The site to be covered on the mutator protein MutT4, from the Terrabacteria group, is chemically mixed. Leucine, proline and tyrosine side chains lie among acidic and basic ones, many of them on loops with backbone groups open to hydrogen bonding. A binder has to cover the greasy parts while finding partners for the polar groups it takes away from water.

The target sequence: MNYVKYLREYIGHKPVILNGTSVIVLDEENRVLLQKRTYLQNNWGLPGGIMDMGETIEETGIREVFEETGLKVSNLKLVNVYSGEDFYMKLPNEDEFYLVNAVYVTRDYEGELQVDNEEGTELKFFPLDDLPKYMVKSHRRFIEELVEEKKI

The starting design, a helical minibinder of 69 residues: SEEAEARAKSYIDQFHRVRREDGSKEAIQEFFSKNLEEMLKLHREAQEDPDFNIFVTEQLERILEFYFR

Computed backbone of the complex, before any changes:
């Protein structure tokens, strides 16, 4: 069951706390997998999403990467947990939430990327020193902080 | 800049006010007909400025995505 849909049926648009993940998938050339997240310019971002009831947060990351990219990832390593006022969102439908976002990194994946289709999704590995100019600002920060801490 | 960030916040607040108080397709279309060009300029400035508030940038982005979807 979709947890967010379930919750909104009871509380409407009121502010809630949601748990989610973003997953940094690195290939053998140390490039990061990004997904084109909108039709508004080339706004790239990390795969990820909101935790469903009964999942571990690692399971959320694995599920969302598979759903969004076709890759089966494993051996997720926690990079950091982000939260607070900078992770507040009010959606166009007036839903409000504060995200507690667990960021993971992995080099362990199987399968092939989904072929881009008419749904407007594009997937690409980018060099860490040549990230796209237009991407989700928080996701850029997650990647940059990983690179700074691990010297990768 | 602080001024560009304040203008972006103002557009975000105006959108939500229009949505909350009227919400009709006509009201939303009128909001974008007046403001879209400036909001696109602000979004580009926000993306290019590492000091521009992340929260404001992403809020503005979600509203623009709503229009182009």
């Amino acid at each position: 069951m979709n947890y967010v849909k379930y919750l909104r049926e009871y509380i409407g648009h009121k502010p809630v706390i949601l748990n989610g993940t973003s997953v940094i998938v690195l290939d053998e050339e140390n490039r990061v997998l990004l997904q084109k997240r909108t039709y508004l310019q080339n706004n790239w971002g990390l795969p990820g999403g909101i935790m469903d009831m009964g999942e571990t947060i690692e399971e959320t990351g694995i599920r969302e990467v598979f759903e969004e990219t076709g890759l089966k990832v494993s051996n997720l390593k926690l990079v950091n947990v982000y939260s607070g006022e900078d992770f507040y969102m009010k959606l166009p439908n007036e839903d409000e939430f504060y995200l507690v976002n667990a960021v993971y990194v992995t080099r362990d994946y199987e399968g092939e990327l989904q072929v881009d289709n008419e749904e407007g999704t594009e997937l690409k590995f980018f060099p860490l020193d040549d990230l796209p100019k237009y991407m989700v600002k928080s996701h850029r920060r997650f990647i940059e902080e990983l690179v700074e801490e691990k010297k990768i | 800049s602080e001024e560009a960030e304040a203008r972006a916040k103002s557009y975000i607040d105006q959108f939500h006010r229009v949505r909350r108080e009227d919400g009709s397709k006509e009201a939303i279309q009128e909001f974008f007909s007046k403001n879209l060009e400036e909001m696109l300029k602000l979004h580009r400035e926000a993306q290019e400025d590492p000091d521009f508030n992340i929260f404001v940038t992403e809020q503005l982005e979600r509203i623009l995505e709503f229009y182009f979807r």

All structures and outcomes here are computed predictions about the interface, and none has been measured. Each design is made from, and compared with, the best one so far, called the baseline.

## Design 1: R69Q

The binder ends in R69, a loop residue with no lasting contact with the target. Mutating it to glutamine is predicted to be favorable, and R69Q joins the baseline.

Q69 just brushes target Y39. So light a contact explains little, though shedding a positive charge may also help beside a site with several basic residues.

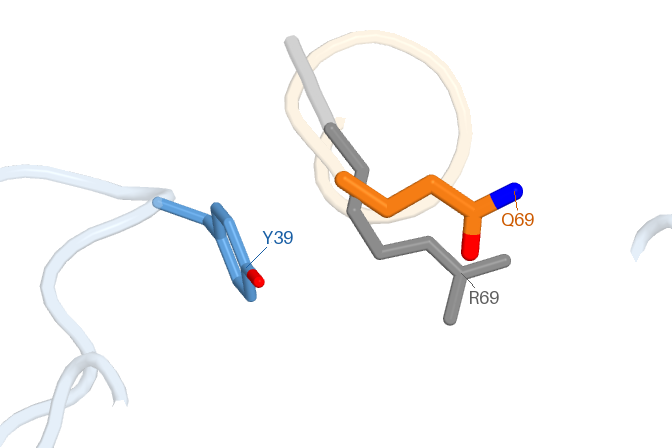
R69Q beside target Y39, with the old side chain in gray, the new one in orange and target residues in blue. Dashes in these pictures mark polar contacts in a single prediction; the text follows the consensus of the predictions, so the two can differ.

## Design 2: E48Y

Binder E48, in helix 2, lies against target K133 and Y134, forming a salt bridge with the lysine and a hydrogen bond with the tyrosine. In the model, the E48Y variant performs far worse than the baseline and is dropped.

It cannot be placed on the target with confidence. A likely cause is that tyrosine adds bulk while removing the charge that pairs with K133.

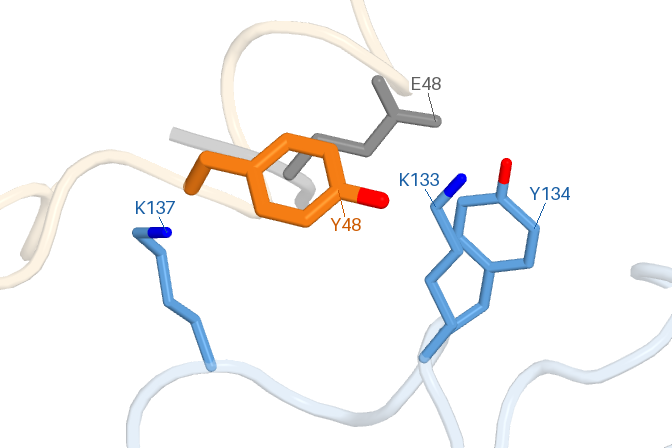
E48Y, overlaid on the earlier design's pose, with target K133, Y134 and K137.

## Design 3: Q69V

Valine replaces the binder's terminal glutamine, which grazes target Y39. This binder is expected to hold the target far more loosely, so Q69 stays.

No reliable binding arrangement emerges. The contacts do not explain so large a drop, since arginine is tolerated here without any steady contact.

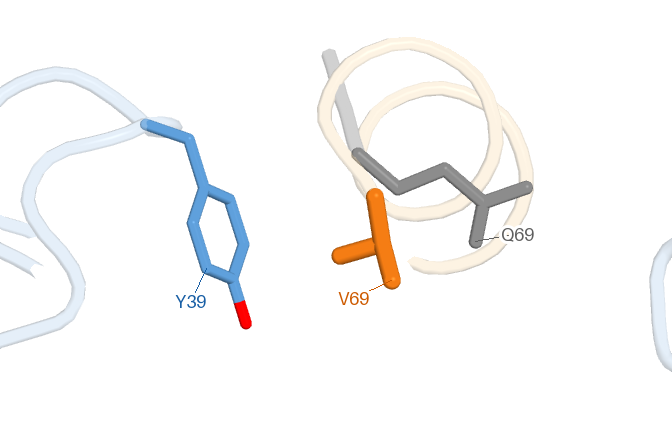
Q69V next to target Y39.

## Design 4: E65K

In helix 3, binder E65 forms a salt bridge with target R37 and rests on target L40. With E65K, the binder is predicted to underperform the baseline by a wide margin, and the glutamate is kept.

The variant's position on the target is uncertain. Reversing the charge probably turns an attraction to R37 into a repulsion.

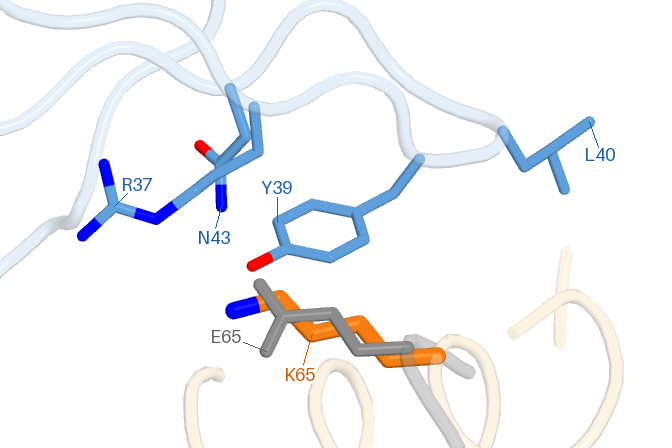
E65K among target R37, Y39, L40 and N43.

## Design 5: R62A

Binder R62, also in helix 3, stretches across target M89, L91 and P92, with its positive charge close to target R37. When it is cut back to alanine, computed binding improves, and R62A is carried forward.

A62 only skims M89 and P92. Relief from the repulsion between the arginines seems to be worth more than the packing given up.

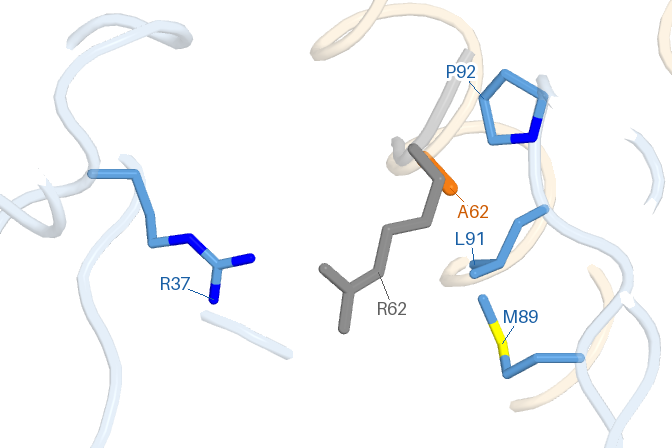
R62A with target R37, M89, L91 and P92.

## Design 6: R44Y, Q47L and F66V

Binder R44 and Q47 both lean on target Y134, and Q47 also hydrogen bonds to target N43 and the M135 backbone. Binder F66 sits on target P92. Together, R44Y, Q47L and F66V are predicted to be unfavorable, and the baseline stands.

The new side chains still meet Y134 and P92, and binder E61 gains a salt bridge with target R37, but leucine cannot make glutamine's hydrogen bonds. The loss cannot be assigned to any one mutation.

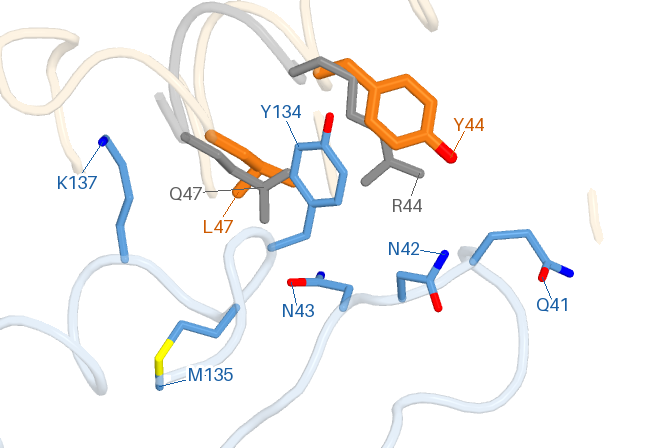
Q47L and R44Y near target N43, Y134 and M135.

## Design 7: Q47F

Here phenylalanine alone replaces binder Q47, with its packing on target Y134 and its hydrogen bonds to N43 and the M135 backbone. The modelled variant fares far worse than the baseline and is discarded.

F47 lies against Y134 and M135 without those hydrogen bonds, while binder R44 and E48 lose their packing on Y134. Beyond the lost polar contacts, the large ring may be crowding its neighbors off the tyrosine.

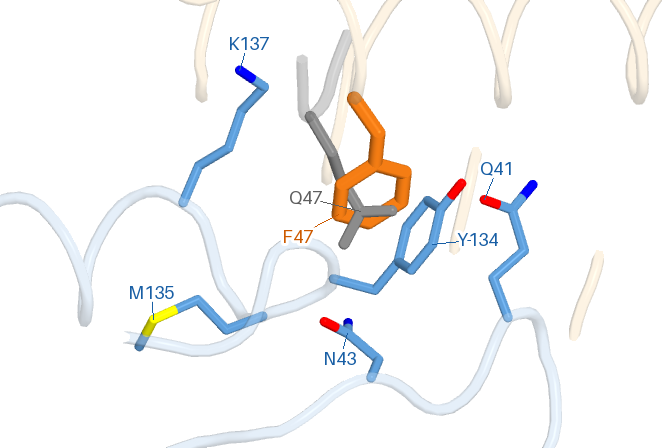
Q47F with target N43, Y134 and M135.

## Design 8: E61Q

Binder E61, in helix 3, hydrogen bonds to target N43. With glutamine, similar in shape but neutral, the binder is expected to bind more loosely, so E61 remains.

Q61 keeps the bond to N43, while binder Q69 slips off target Y39. The acid may be useful because target R37 is nearby, although the two form no salt bridge in this baseline.

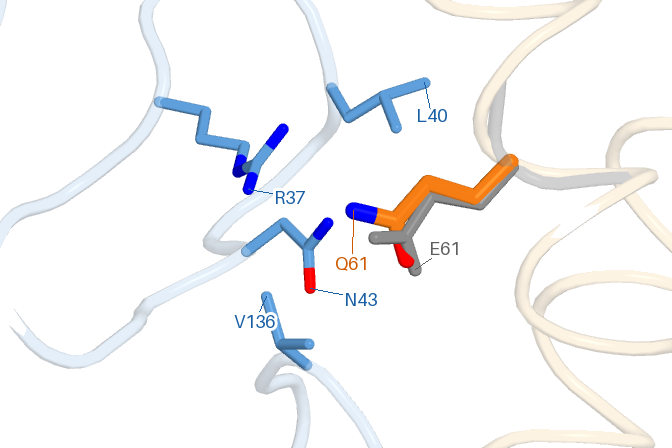
E61Q among target R37, L40, N43 and V136.

## Design 9: F55S

Early in helix 3, binder F55 presses against target D86 and Y88. With serine in its place, the binder is predicted to outperform the baseline by a large margin, and F55S is adopted.

S55 still touches D86, now with a hydrogen bond between their backbones, and it also hydrogen bonds to the backbone of Y88. Binder Q59 trades a bond to the target K90 backbone for packing on Y88, and binder E61 settles against target L40. A small polar residue probably lets the helix approach backbone groups that the ring kept at a distance.

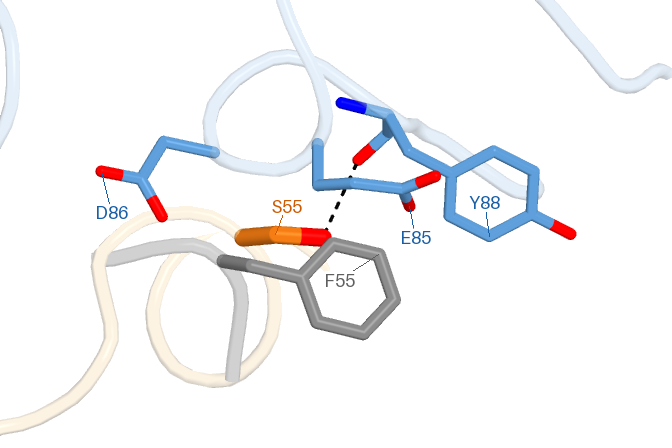
F55S beside target E85, D86 and Y88.

## Design 10: Q47L, E61Q and Y67A

Binder Q47 contacts target N43, Y134 and M135. Binder E61 now has a salt bridge with target R37 alongside its contacts with L40 and N43, and binder Y67 has no regular partner on the target. With Q47L, E61Q and Y67A together, computed binding holds steady, and the baseline is unchanged.

L47 keeps only Y134, Q61 keeps only N43, and A67 stays out of contact. Binder E58 shifts its hydrogen bonding from target S138 to the K137 backbone, and binder F68 leaves target L40. Since E61Q alone is costly in the earlier baseline, something here may offset it, but the contacts do not say what.

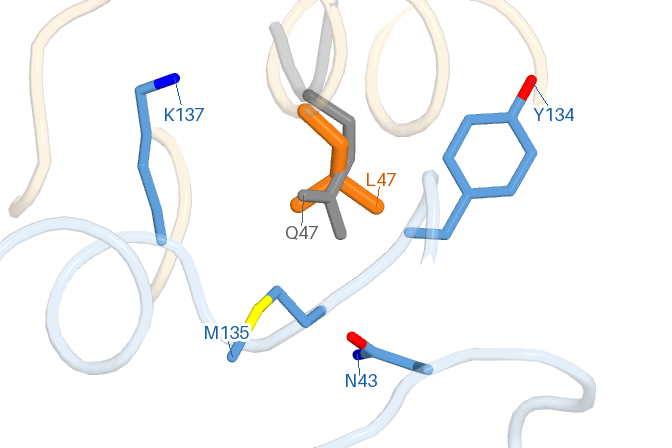
Q47L with target N43, Y134, M135 and K137.

## Design 11: H16E

In helix 1, binder H16 lies against target K90 and E94 and hydrogen bonds to the latter. The predicted effect of H16E is strongly unfavorable, and the histidine stays.

E16 forms a salt bridge with K90 but loses E94. Histidine can sit with both members of this oppositely charged pair, whereas an acid that attracts the lysine presumably repels the glutamate.

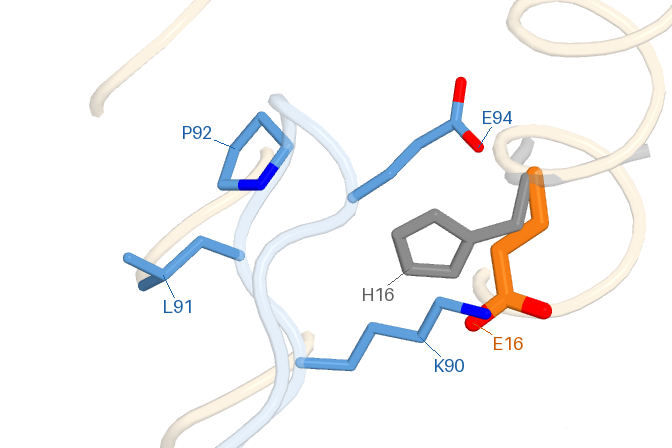
H16E facing target K90, L91, P92 and E94.

## Design 12: F68D

Near the end of helix 3, binder F68 covers target Y39 and L40. The F68D variant performs on par with the baseline in the model and is not adopted.

D68 still touches target L40, but binder H43, E61 and E65 come off it. Meanwhile, the binder's own L40 reaches target L40, H43 meets target Q41, and binder E58 meets target V136. This repacking may make up for the missing ring.

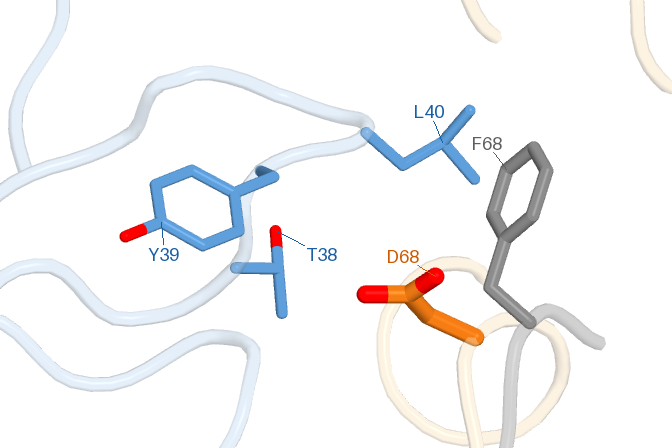
F68D next to target T38, Y39 and L40.

## Design 13: R20N

Binder R20, in helix 1, forms a salt bridge with target E94 but also sits near the positive charge of target K90. With asparagine here, the binder is expected to bind much like the baseline, which keeps R20.

N20 hydrogen bonds to E94. Giving up an attraction and a repulsion together may leave the balance about even.

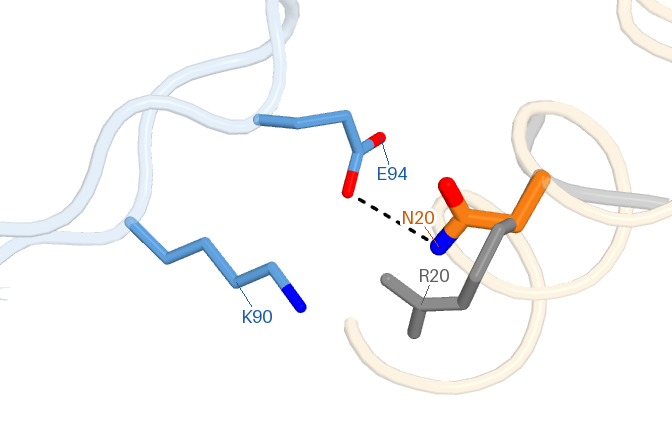
R20N with target K90 and E94.

## Design 14: R20A

Alanine now replaces the same arginine beside target K90 and E94. The binder is predicted to perform like the baseline, and R20 is again retained.

A20 makes no sustained contact with the target. Binder R19 picks up packing on target P92, and binder F68 loses target Y39. Taken with R20N, this suggests that position 20 adds little overall.

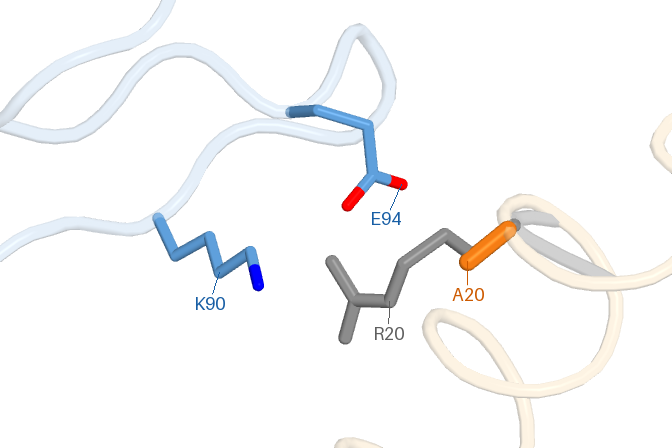
R20A near target K90 and E94.

## Design 15: R44L

Binder R44, in helix 2, rests against target Y134. With leucine there, modelled binding stays level, so the baseline is kept.

L44 rests on the same ring, while binder F68 loses touch with target Y39. The Y134 contact probably relies on the carbon portion of the side chain, with no need for a charge.

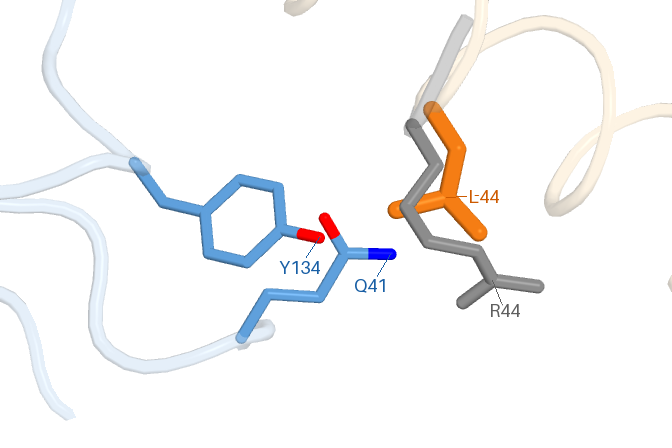
R44L beside target Q41 and Y134.

## Design 16: F15Y, R19K and Q47L

In helix 1, binder F15 sits on target P92, while binder R19 hydrogen bonds to the P92 backbone and lies along target E94. Binder Q47 has its contacts with target N43, Y134 and M135. The combination of F15Y, R19K and Q47L is predicted to be favorable and becomes the baseline.

Y15 keeps the packing on P92 and adds a hydrogen bond to its backbone, while K19 retains only E94 and L47 only Y134. Binder E65 gains target Y39, and binder H43 and E61 lose target L40. Tyrosine's hydroxyl may take over the arginine's hydrogen bonding role, but the credit belongs to the three mutations as a group.

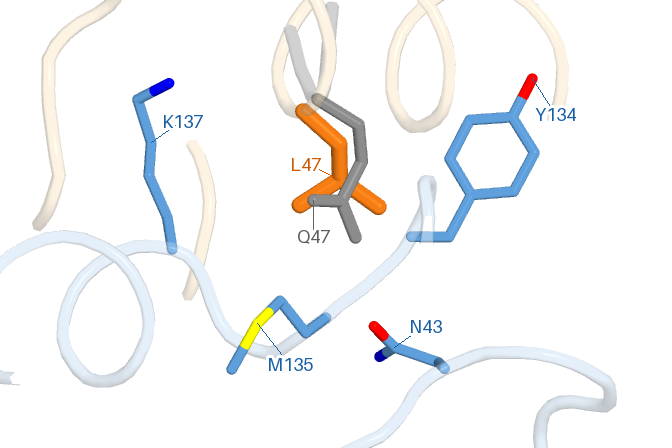
Q47L among target N43, Y134, M135 and K137.

## What this target wants

The best design overall is design 16, which carries F15Y, R19K, Q47L, F55S, R62A and R69Q. Its interface is modelled with confidence, and its predicted binding is far better than that of the starting design.

Its sequence: SEEAEARAKSYIDQYHRVKREDGSKEAIQEFFSKNLEEMLKLHREALEDPDFNISVTEQLEAILEFYFQ

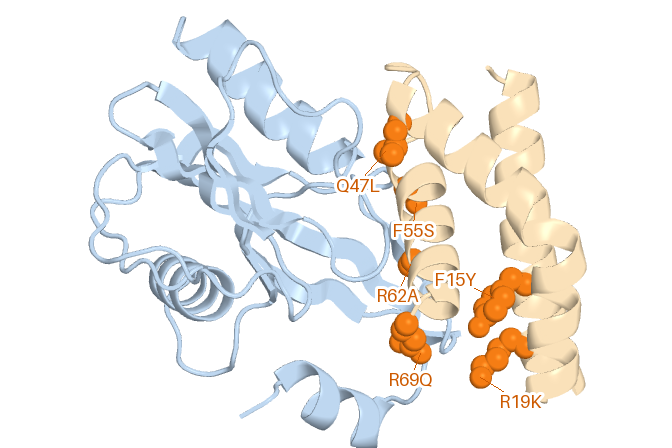
The whole final complex, with the target in pale blue, the binder in pale orange and the side chains that differ from the start as orange spheres.

The predictions favor acids facing the target's basic residues: binder E48 at target K133, and binder E65 and, less decisively, E61 at target R37. They also favor small side chains at two places on helix 3, with serine at 55 against the backbone of target D86 and Y88, and alanine at 62 beside target P92.

Around target K90 to E94, the favored binder has histidine at 16 and aromatic rings at 15 and 66, although neither ring is tested alone. Binder A46, D49, I54, T57 and E58 hold target K137 and S138, but their preferences are unexplored. Position 47 accepts glutamine or, in some combinations, leucine, and glutamine does best of the residues tried at 69. Positions 20, 44 and 68 appear forgiving.

The predictions argue against positive charge near target R37, large rings at binder positions 47, 48 and 55, valine at 69, and an acid at 16, where a salt bridge to target K90 comes at the price of the contact with E94.